Researcher: The target is a BrnT family toxin from Alphaproteobacteria: MTESLTHLFAGISEFGWNPPKRESNLIDHKIDFAHVRQIFDGYIFVRRSDRHGEIRYQIFGYLEGREVAVACTIRGTFCHIISARRARKDERRKYYDRL

The starting nanobody, numbered sequentially, is: EVQLVESGGGVVQPGGSLRLSCAASGFAFRSRGMYWYRQAAGIERELIASIYNDGSTDYVDSVKGRFTISRDNSENTMYLQMNSLRAEDTGLYYCASLKFKILVIDEPPPLYWGQGTLVTVSS

The two are predicted to dock like this:
């Protein structure tokens, strides 16, 4: 599972989103979906996080010096961003502490 | 081909010191986190020290203050300085590196491994 999920995320080459959701996310969380791909420049932590029968993923990474959590779906090489927010304190402790 | 080659192990008395080296090749050393693990007889390998690409470090409590991890990016080499050695420190010491920058939460990260260098602390 680890290498399979790793290869899924390594294969992402395109990003998209719902435009009204991009706007509300920028207002509500101060994070623009258009900049999210930059988290792939560093280390990212990923997991599957299904919602209401839909396969979803969480990505934790650094965006412009901030620890962020991104919810998305992935089809092939396409990543559809659902939401992006600051990582919570428990997530920061759990995922951003070094091994 | 990725290679990690440990050296510097040996026999030392309690209270003594050793310096381990890990020579790395086949990947972009400076961009990868590097780790020391150890394995005592009958016990699973345990992570004891980490050094990240930004130079920051982490240690398990049992070695804090006694062991120092460091790296030399110009020589593609990681080090472990071990001071105040104890009998409990006896074991095989492995260097390791992350295979990927993508880490799956709640799963052990895939690692490249060396073959290990033996450290024996005895009177």
């Amino acid at each position: 599972m680890t290498e399979s999920l790793t290869h899924l995320f390594a294969g992402i080459s395109e990003f998209g989103w719902n435009p009204p959701k991009r706007e509300s996310n920028l207002i509500d969380h101060k994070i623009d979906f258009a900049h999210v791909r930059q988290i792939f420049d560093g280390y990212i932590f990923v997991r599957r996080s299904d919602r209401h029968g839909e396969i979803r993923y969480q990505i934790f990474g650094y965006l412009e010096g901030r620890e962020v959590a991104v919810a998305c779906t992935i089809r092939g090489t396409f990543c559809h961003i659902i939401s992006a927010r600051r990582a919570r304190k428990d997530e920061r402790r759990k995922y951003y502490d070094r091994l | 081909e990725v290679q990690l080659v440990e050296s510097g192990g040996g026999v030392v008395q309690p209270g003594g010191s050793l310096r381990l080296s890990c020579a790395a090749s086949g990947f972009a050393f400076r961009s990868r986190g590097m780790y020391w693990y150890r394995q005592a007889a009958g016990i699973e390998r345990e992570l004891i020290a980490s050094i990240y690409n930004d130079g920051s470090t982490d240690y398990v409590d049992s070695v804090k203050g006694r062991f120092t991890i460091s790296r030399d990016n110009s020589e593609n080499t990681m080090y472990l300085q071990m001071n105040s050695l104890r009998a409990e420190d006896t074991g095989l010491y492995y260097c390791a590196s992350l295979k990927f920058k993508i880490l799956v939460i709640d799963e052990p990260p895939p690692l490249y491994w060396g073959q290990g260098t033996l450290v024996t602390v005895s009177s």

Modeller: All structures and binding outcomes here are computed predictions, not measurements.

Researcher: Does binding get worse or better with N53Q+K101R+I102W in the nanobody?

Modeller: Far worse, the prediction says. Binder I102 sits against target T6, F9, A10, I44 and V46, but the variant has no reliable placement. Tryptophan may overfill that largely hydrophobic pocket, though the other changes could contribute.

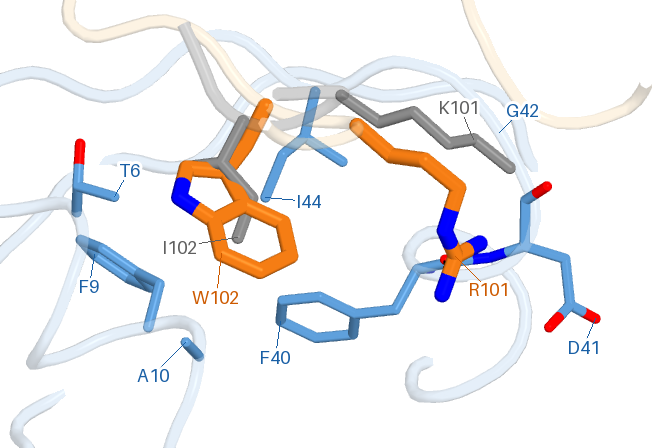
I102W and K101R near target F9, D41 and I44, with old side chains gray, new ones orange and target residues blue. The close-ups each come from a single predicted structure, whose polar contacts are dashed; the text counts only contacts that most of the models share.

Researcher: Tell me what I102Y+E107N does to affinity.

Modeller: It sharply lowers predicted affinity, again leaving no trustworthy complex. Binder E107 originally rests against target T2, and replacing it may matter, but a second aromatic at binder position 102 suggests crowding.

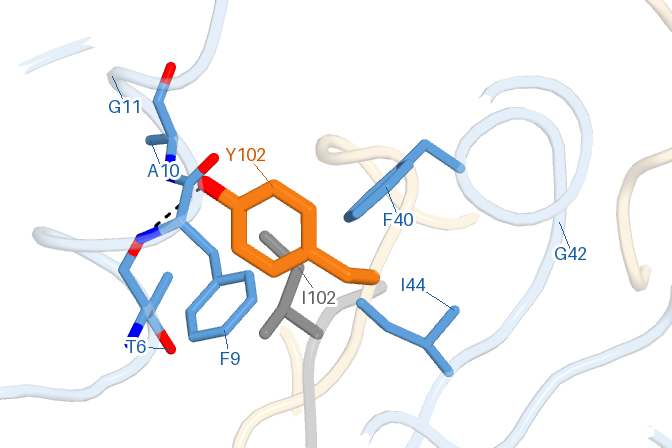
I102Y among target T6, F9, A10 and I44.

Researcher: Does Y35M+L103I+I105L bind less well than the starting design?

Modeller: No, about as well in the model, so the start stays. Binder positions 103 and 105 keep their backbone hydrogen bonds to the target strand at I44 and V46. Binder L105 covers the same patch as isoleucine, target F45, V46, R47, F60 and Y95. Binder I103 adds contact with target Y43, while M35 loses a faint touch on target L99.

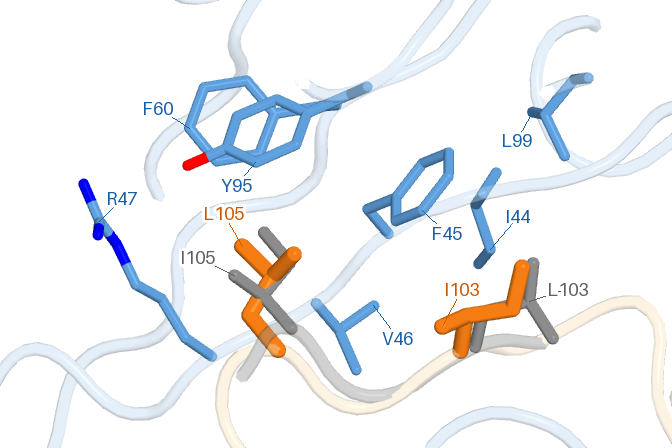
I105L and L103I beside target I44, F45, V46 and F60.

Researcher: Is G33P+N53I a stronger or weaker binder than the start?

Modeller: Much stronger, as predicted, and it becomes the current lead. In CDR2, binder N53 only grazes target Y43, whereas I53 packs against it and forms a backbone hydrogen bond with target L99. Binder P33 gives up glycine's backbone bond to target Y43. Better hydrophobic packing or a stiffer CDR1 may outweigh that loss.

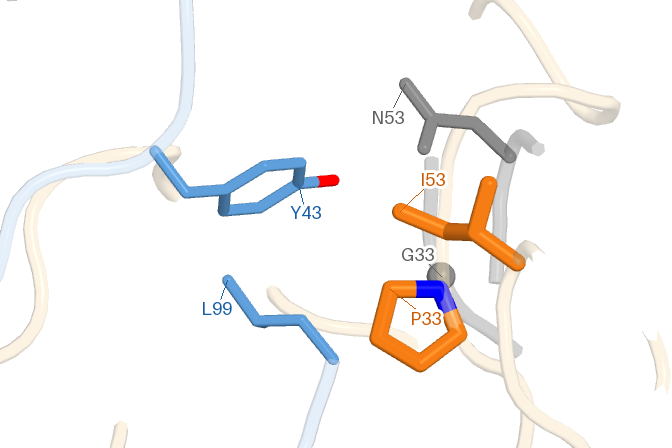
N53I and G33P with target Y43 and L99.

Researcher: Does I102L+V104N+I105W bind more tightly than the current lead?

Modeller: No, less tightly, by prediction. Binder L102 keeps its pocket contacts, but polar N104 loses valine's packing on target T2 and L5. Binder W105 reaches target E91 and K94 while ceasing to pack against V46. Elsewhere, binder I53 loses its packing on target Y43, and a new salt bridge from binder D106 to target R47 apparently cannot compensate.

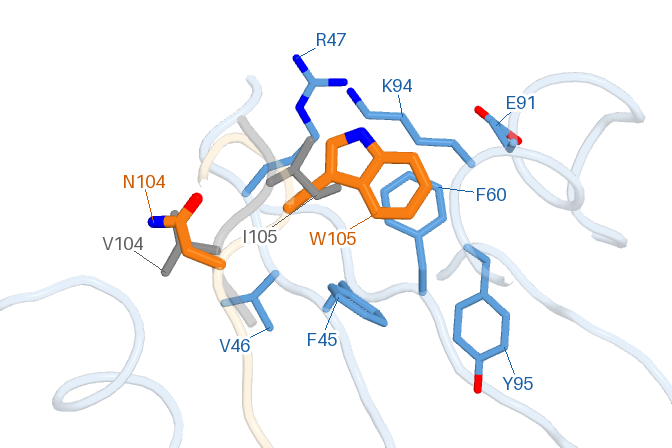
I105W and V104N near target F45, R47, E91 and K94.

Researcher: Can you tell me whether binding gets worse or better with R32K+V104L?

Modeller: Worse is the expectation. Binder position 32 still brushes target Y43, and 104 still meets target T2 and L5. However, binder S31 loses its backbone hydrogen bond to target Y43, so these conservative changes may act indirectly.

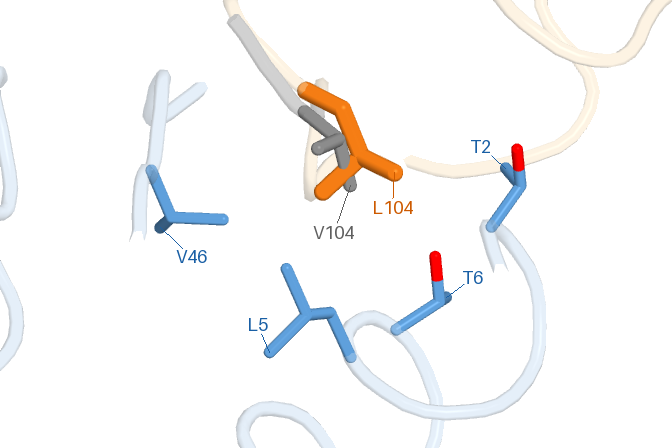
V104L beside target T2, L5, T6 and V46.

Researcher: What does F100I+I105M do to affinity?

Modeller: It lowers computed affinity. Binder I100 only skims target T6, where phenylalanine packs, and M105 stops packing against target V46 and Y95. Flexible methionine may fill that patch less well than a branched side chain. Binder S31 also loses its bond again.

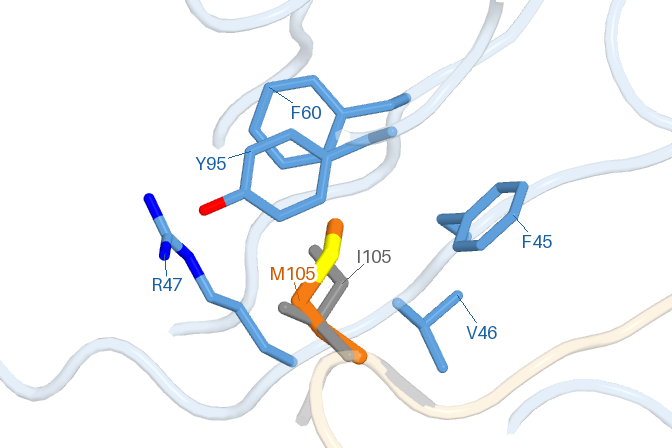
I105M with target F45, V46, F60 and Y95.

Researcher: Does L98P+F100S+E107G bind less well than the current lead?

Modeller: Yes, far less well in the prediction, with no dependable bound arrangement. In the lead, binder L98, F100 and E107 contact target Y43, T6 and T2, respectively. Proline restricts the backbone and glycine loosens it, so CDR3 may lose its shape as well as those contacts.

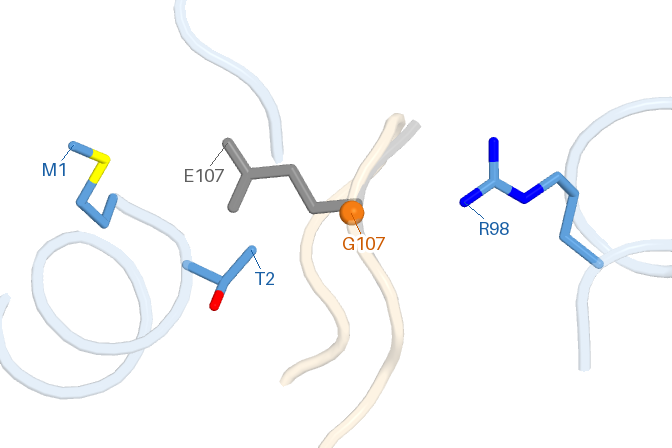
E107G near target M1, T2 and R98.

Researcher: Is P33V+E107L stronger or weaker than the current lead?

Modeller: Much weaker, as modelled. Binder L107 still lies against target T2 but loses glutamate's hydrogen bonds to it. Binder V33 packs more closely on target L99 than proline does. The missing bonds or the loss of proline's rigidity could be responsible.

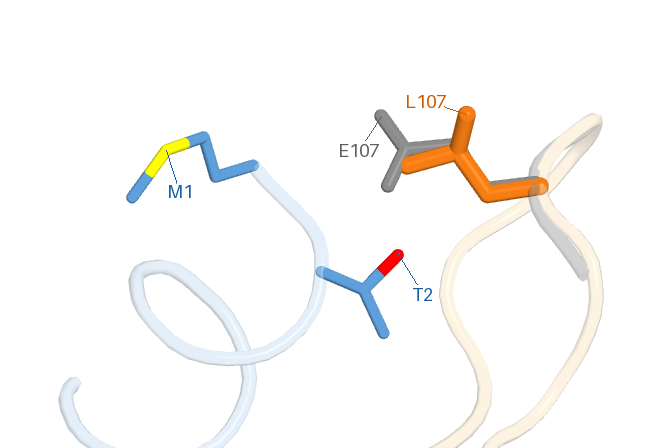
E107L beside target M1 and T2.

Researcher: Does Y35W+F100S bind more tightly than the current lead?

Modeller: Yes, it is predicted to, and both changes carry forward. The contacts do not explain why: binder W35 loses tyrosine's faint touch on target R98, and S100 merely grazes target T6 where phenylalanine packs.

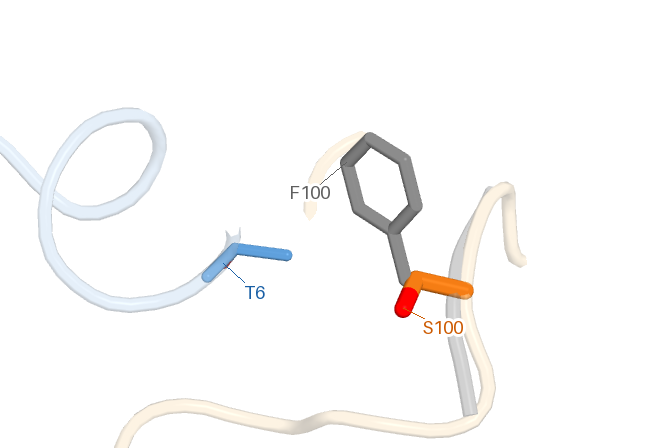
F100S next to target T6.

Researcher: Does binding get worse or better with R32N+L103I?

Modeller: Most likely neither, according to the model, so the lead stays. Binder N32 turns a light contact with target Y43 into a hydrogen bond. Binder I103 preserves leucine's backbone bonds and packing on target F45, consistent with either isomer fitting there.

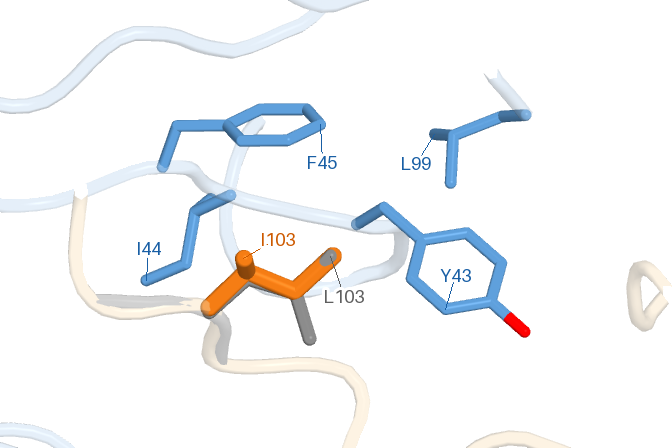
L103I with target Y43, I44 and F45.

Researcher: Tell me what W35Y+I105L does to affinity.

Modeller: It lowers predicted affinity. Binder L105 keeps isoleucine's contacts and Y35 regains a slight touch on target R98, so the contacts offer little explanation. Since I105L appears earlier in a neutral variant, losing tryptophan may be the cost, but neither change is isolated.

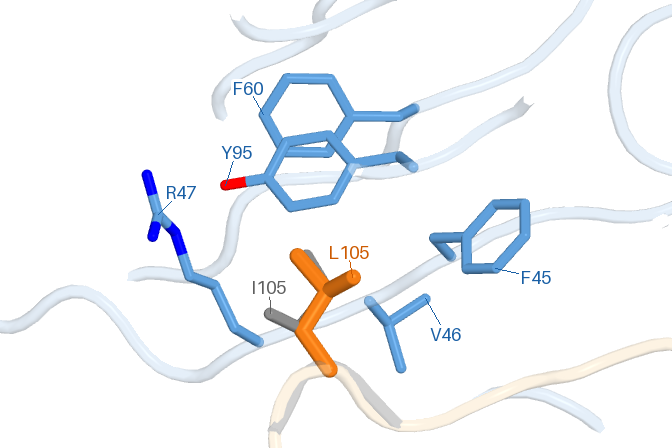
I105L against target F45, R47, F60 and Y95.

Researcher: Does P33V+K101R+I102Q bind less well than the current lead?

Modeller: Yes, far less well by prediction, and no credible complex emerges. In the lead, binder K101 lies against target G42 and Y43, while binder I102 fills the hydrophobic pocket. Burying glutamine's polar amide there is plausibly costly, although both other changes also occur in earlier poor variants.

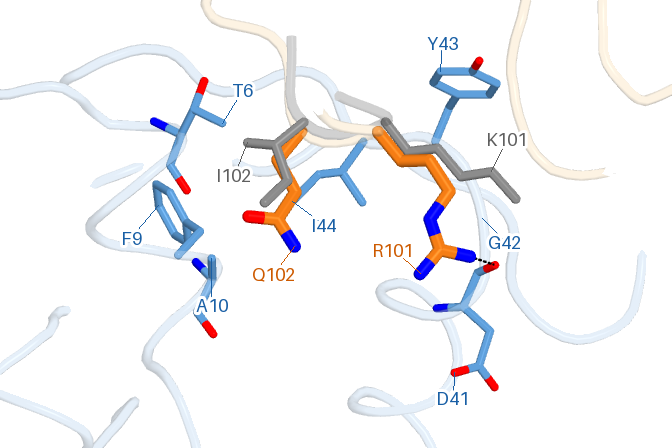
K101R and I102Q near target F9, G42, Y43 and I44.

Researcher: Is S31W+L98V+L103V a stronger or weaker binder than the current lead?

Modeller: Far weaker, as computed. Both valines retain the leucines' contacts, but binder W31 loses the backbone hydrogen bond to target Y43, and binder I53 loses its bond to target L99. Bulky tryptophan may displace CDR1 and neighbouring CDR2.

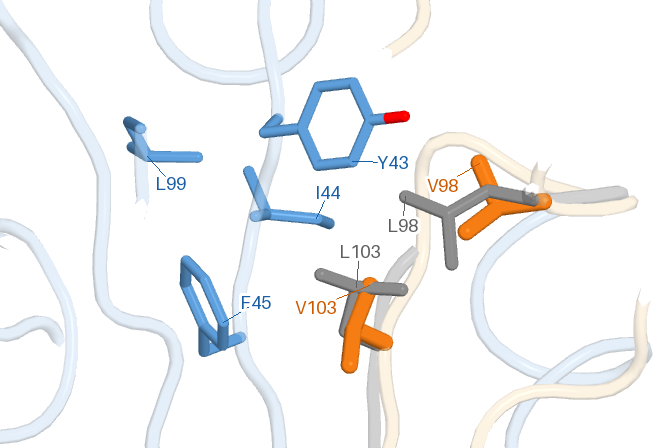
L103V and L98V beside target Y43, I44 and F45.

Researcher: Does F29I+R32T+S100T bind more tightly than the current lead?

Modeller: Yes, more tightly in the model, making it the new lead. Binder T32 hydrogen-bonds to target Y43 and binder T100 packs against target T6, both replacing glancing contacts. Binder position 29 has no stable contact either way. The gains may outweigh a lost salt bridge from binder D106 to target K94, but N32 also bonds to that tyrosine in a neutral variant, so the bond alone may not suffice.

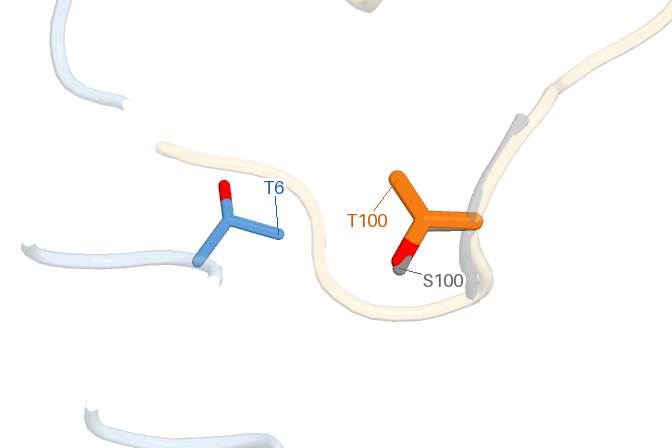
S100T next to target T6.

Researcher: Can you tell me whether binding gets worse or better with L103Y+I105H?

Modeller: Much worse, the prediction indicates. The backbone bonds survive, but binder H105 packs only against target R47, giving up F45, V46, F60 and Y95. Binder Y103 trades target Y43 for L99. Histidine probably suits this largely nonpolar patch poorly, and strand pairing alone seems insufficient.

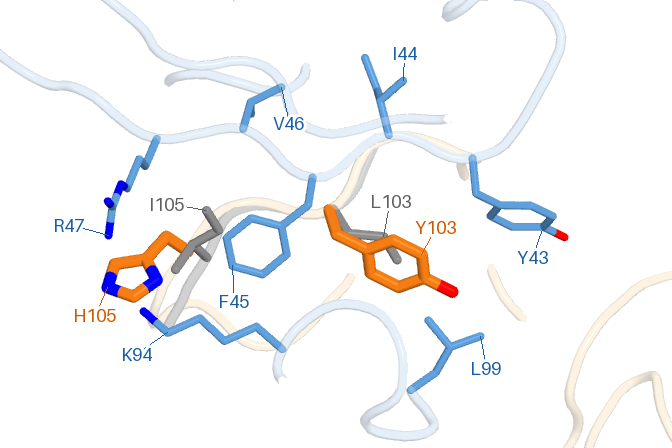
I105H and L103Y with target F45, V46, R47 and L99.

Researcher: What does S31L+I53E+E107Q do to affinity?

Modeller: It greatly lowers expected affinity. Binder L31 loses the backbone bond to target Y43. Binder E53 contacts target Y96, abandoning isoleucine's packing and backbone bond with target L99, perhaps because a charge suits that leucine poorly. Binder P33 and Y52 lose their packing there too. Binder Q107 gains a hydrogen bond to target T2, which the lead's glutamate no longer steadily contacts.

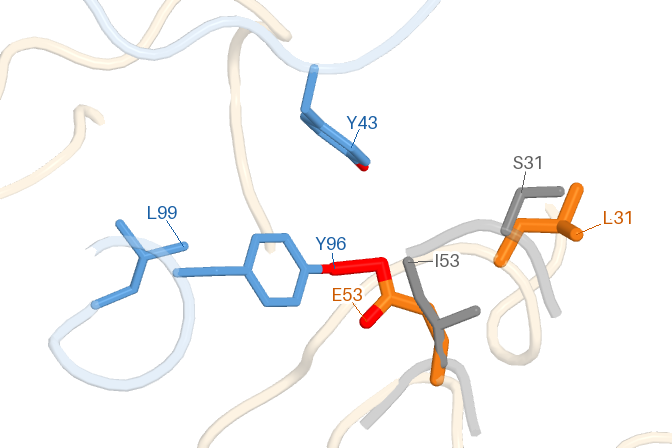
I53E and S31L near target Y43, Y96 and L99.

Researcher: Which design is best overall?

Modeller: The one carrying F29I+R32T+G33P+Y35W+N53I+F100T, predicted to bind far better than the start, with a confidently modelled interface: EVQLVESGGGVVQPGGSLRLSCAASGFAIRSTPMWWYRQAAGIERELIASIYIDGSTDYVDSVKGRFTISRDNSENTMYLQMNSLRAEDTGLYYCASLKTKILVIDEPPPLYWGQGTLVTVSS

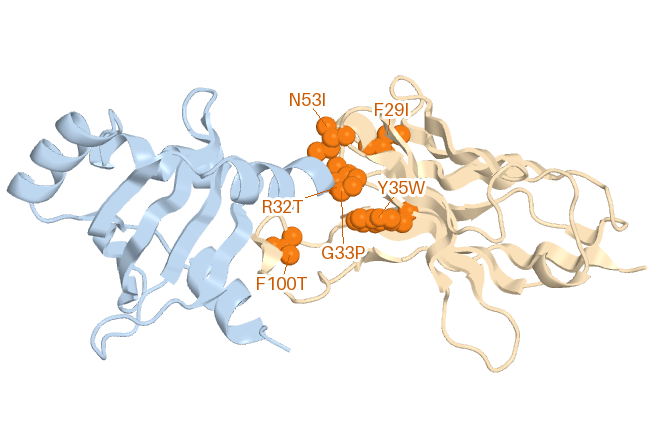
The final complex, with the target pale blue, the binder pale orange and side chains differing from the start as orange spheres.

Researcher: What does this target want from a binder?

Modeller: The predictions favor a CDR3 whose backbone at 101, 103 and 105 pairs with the target strand at I44 and V46, supported by branched hydrophobic side chains. Binder I102 fills the pocket between the target's helix and strand, leucine or isoleucine at 103 covers target F45, binder V104 meets target L5, and binder I105 covers the patch around target F60 and Y95.

Around that core, they favor binder S31, T32 and L98 against target Y43, binder P33, Y52 and I53 against target L99, and a small hydroxyl-bearing residue at binder position 100, alongside W35.

They disfavor variants with aromatic or polar residues at binder position 102, histidine, methionine or tryptophan at 105, bulk at 31, valine at 33 or glutamate at 53. Because every variant combines changes, each single-position preference remains an inference.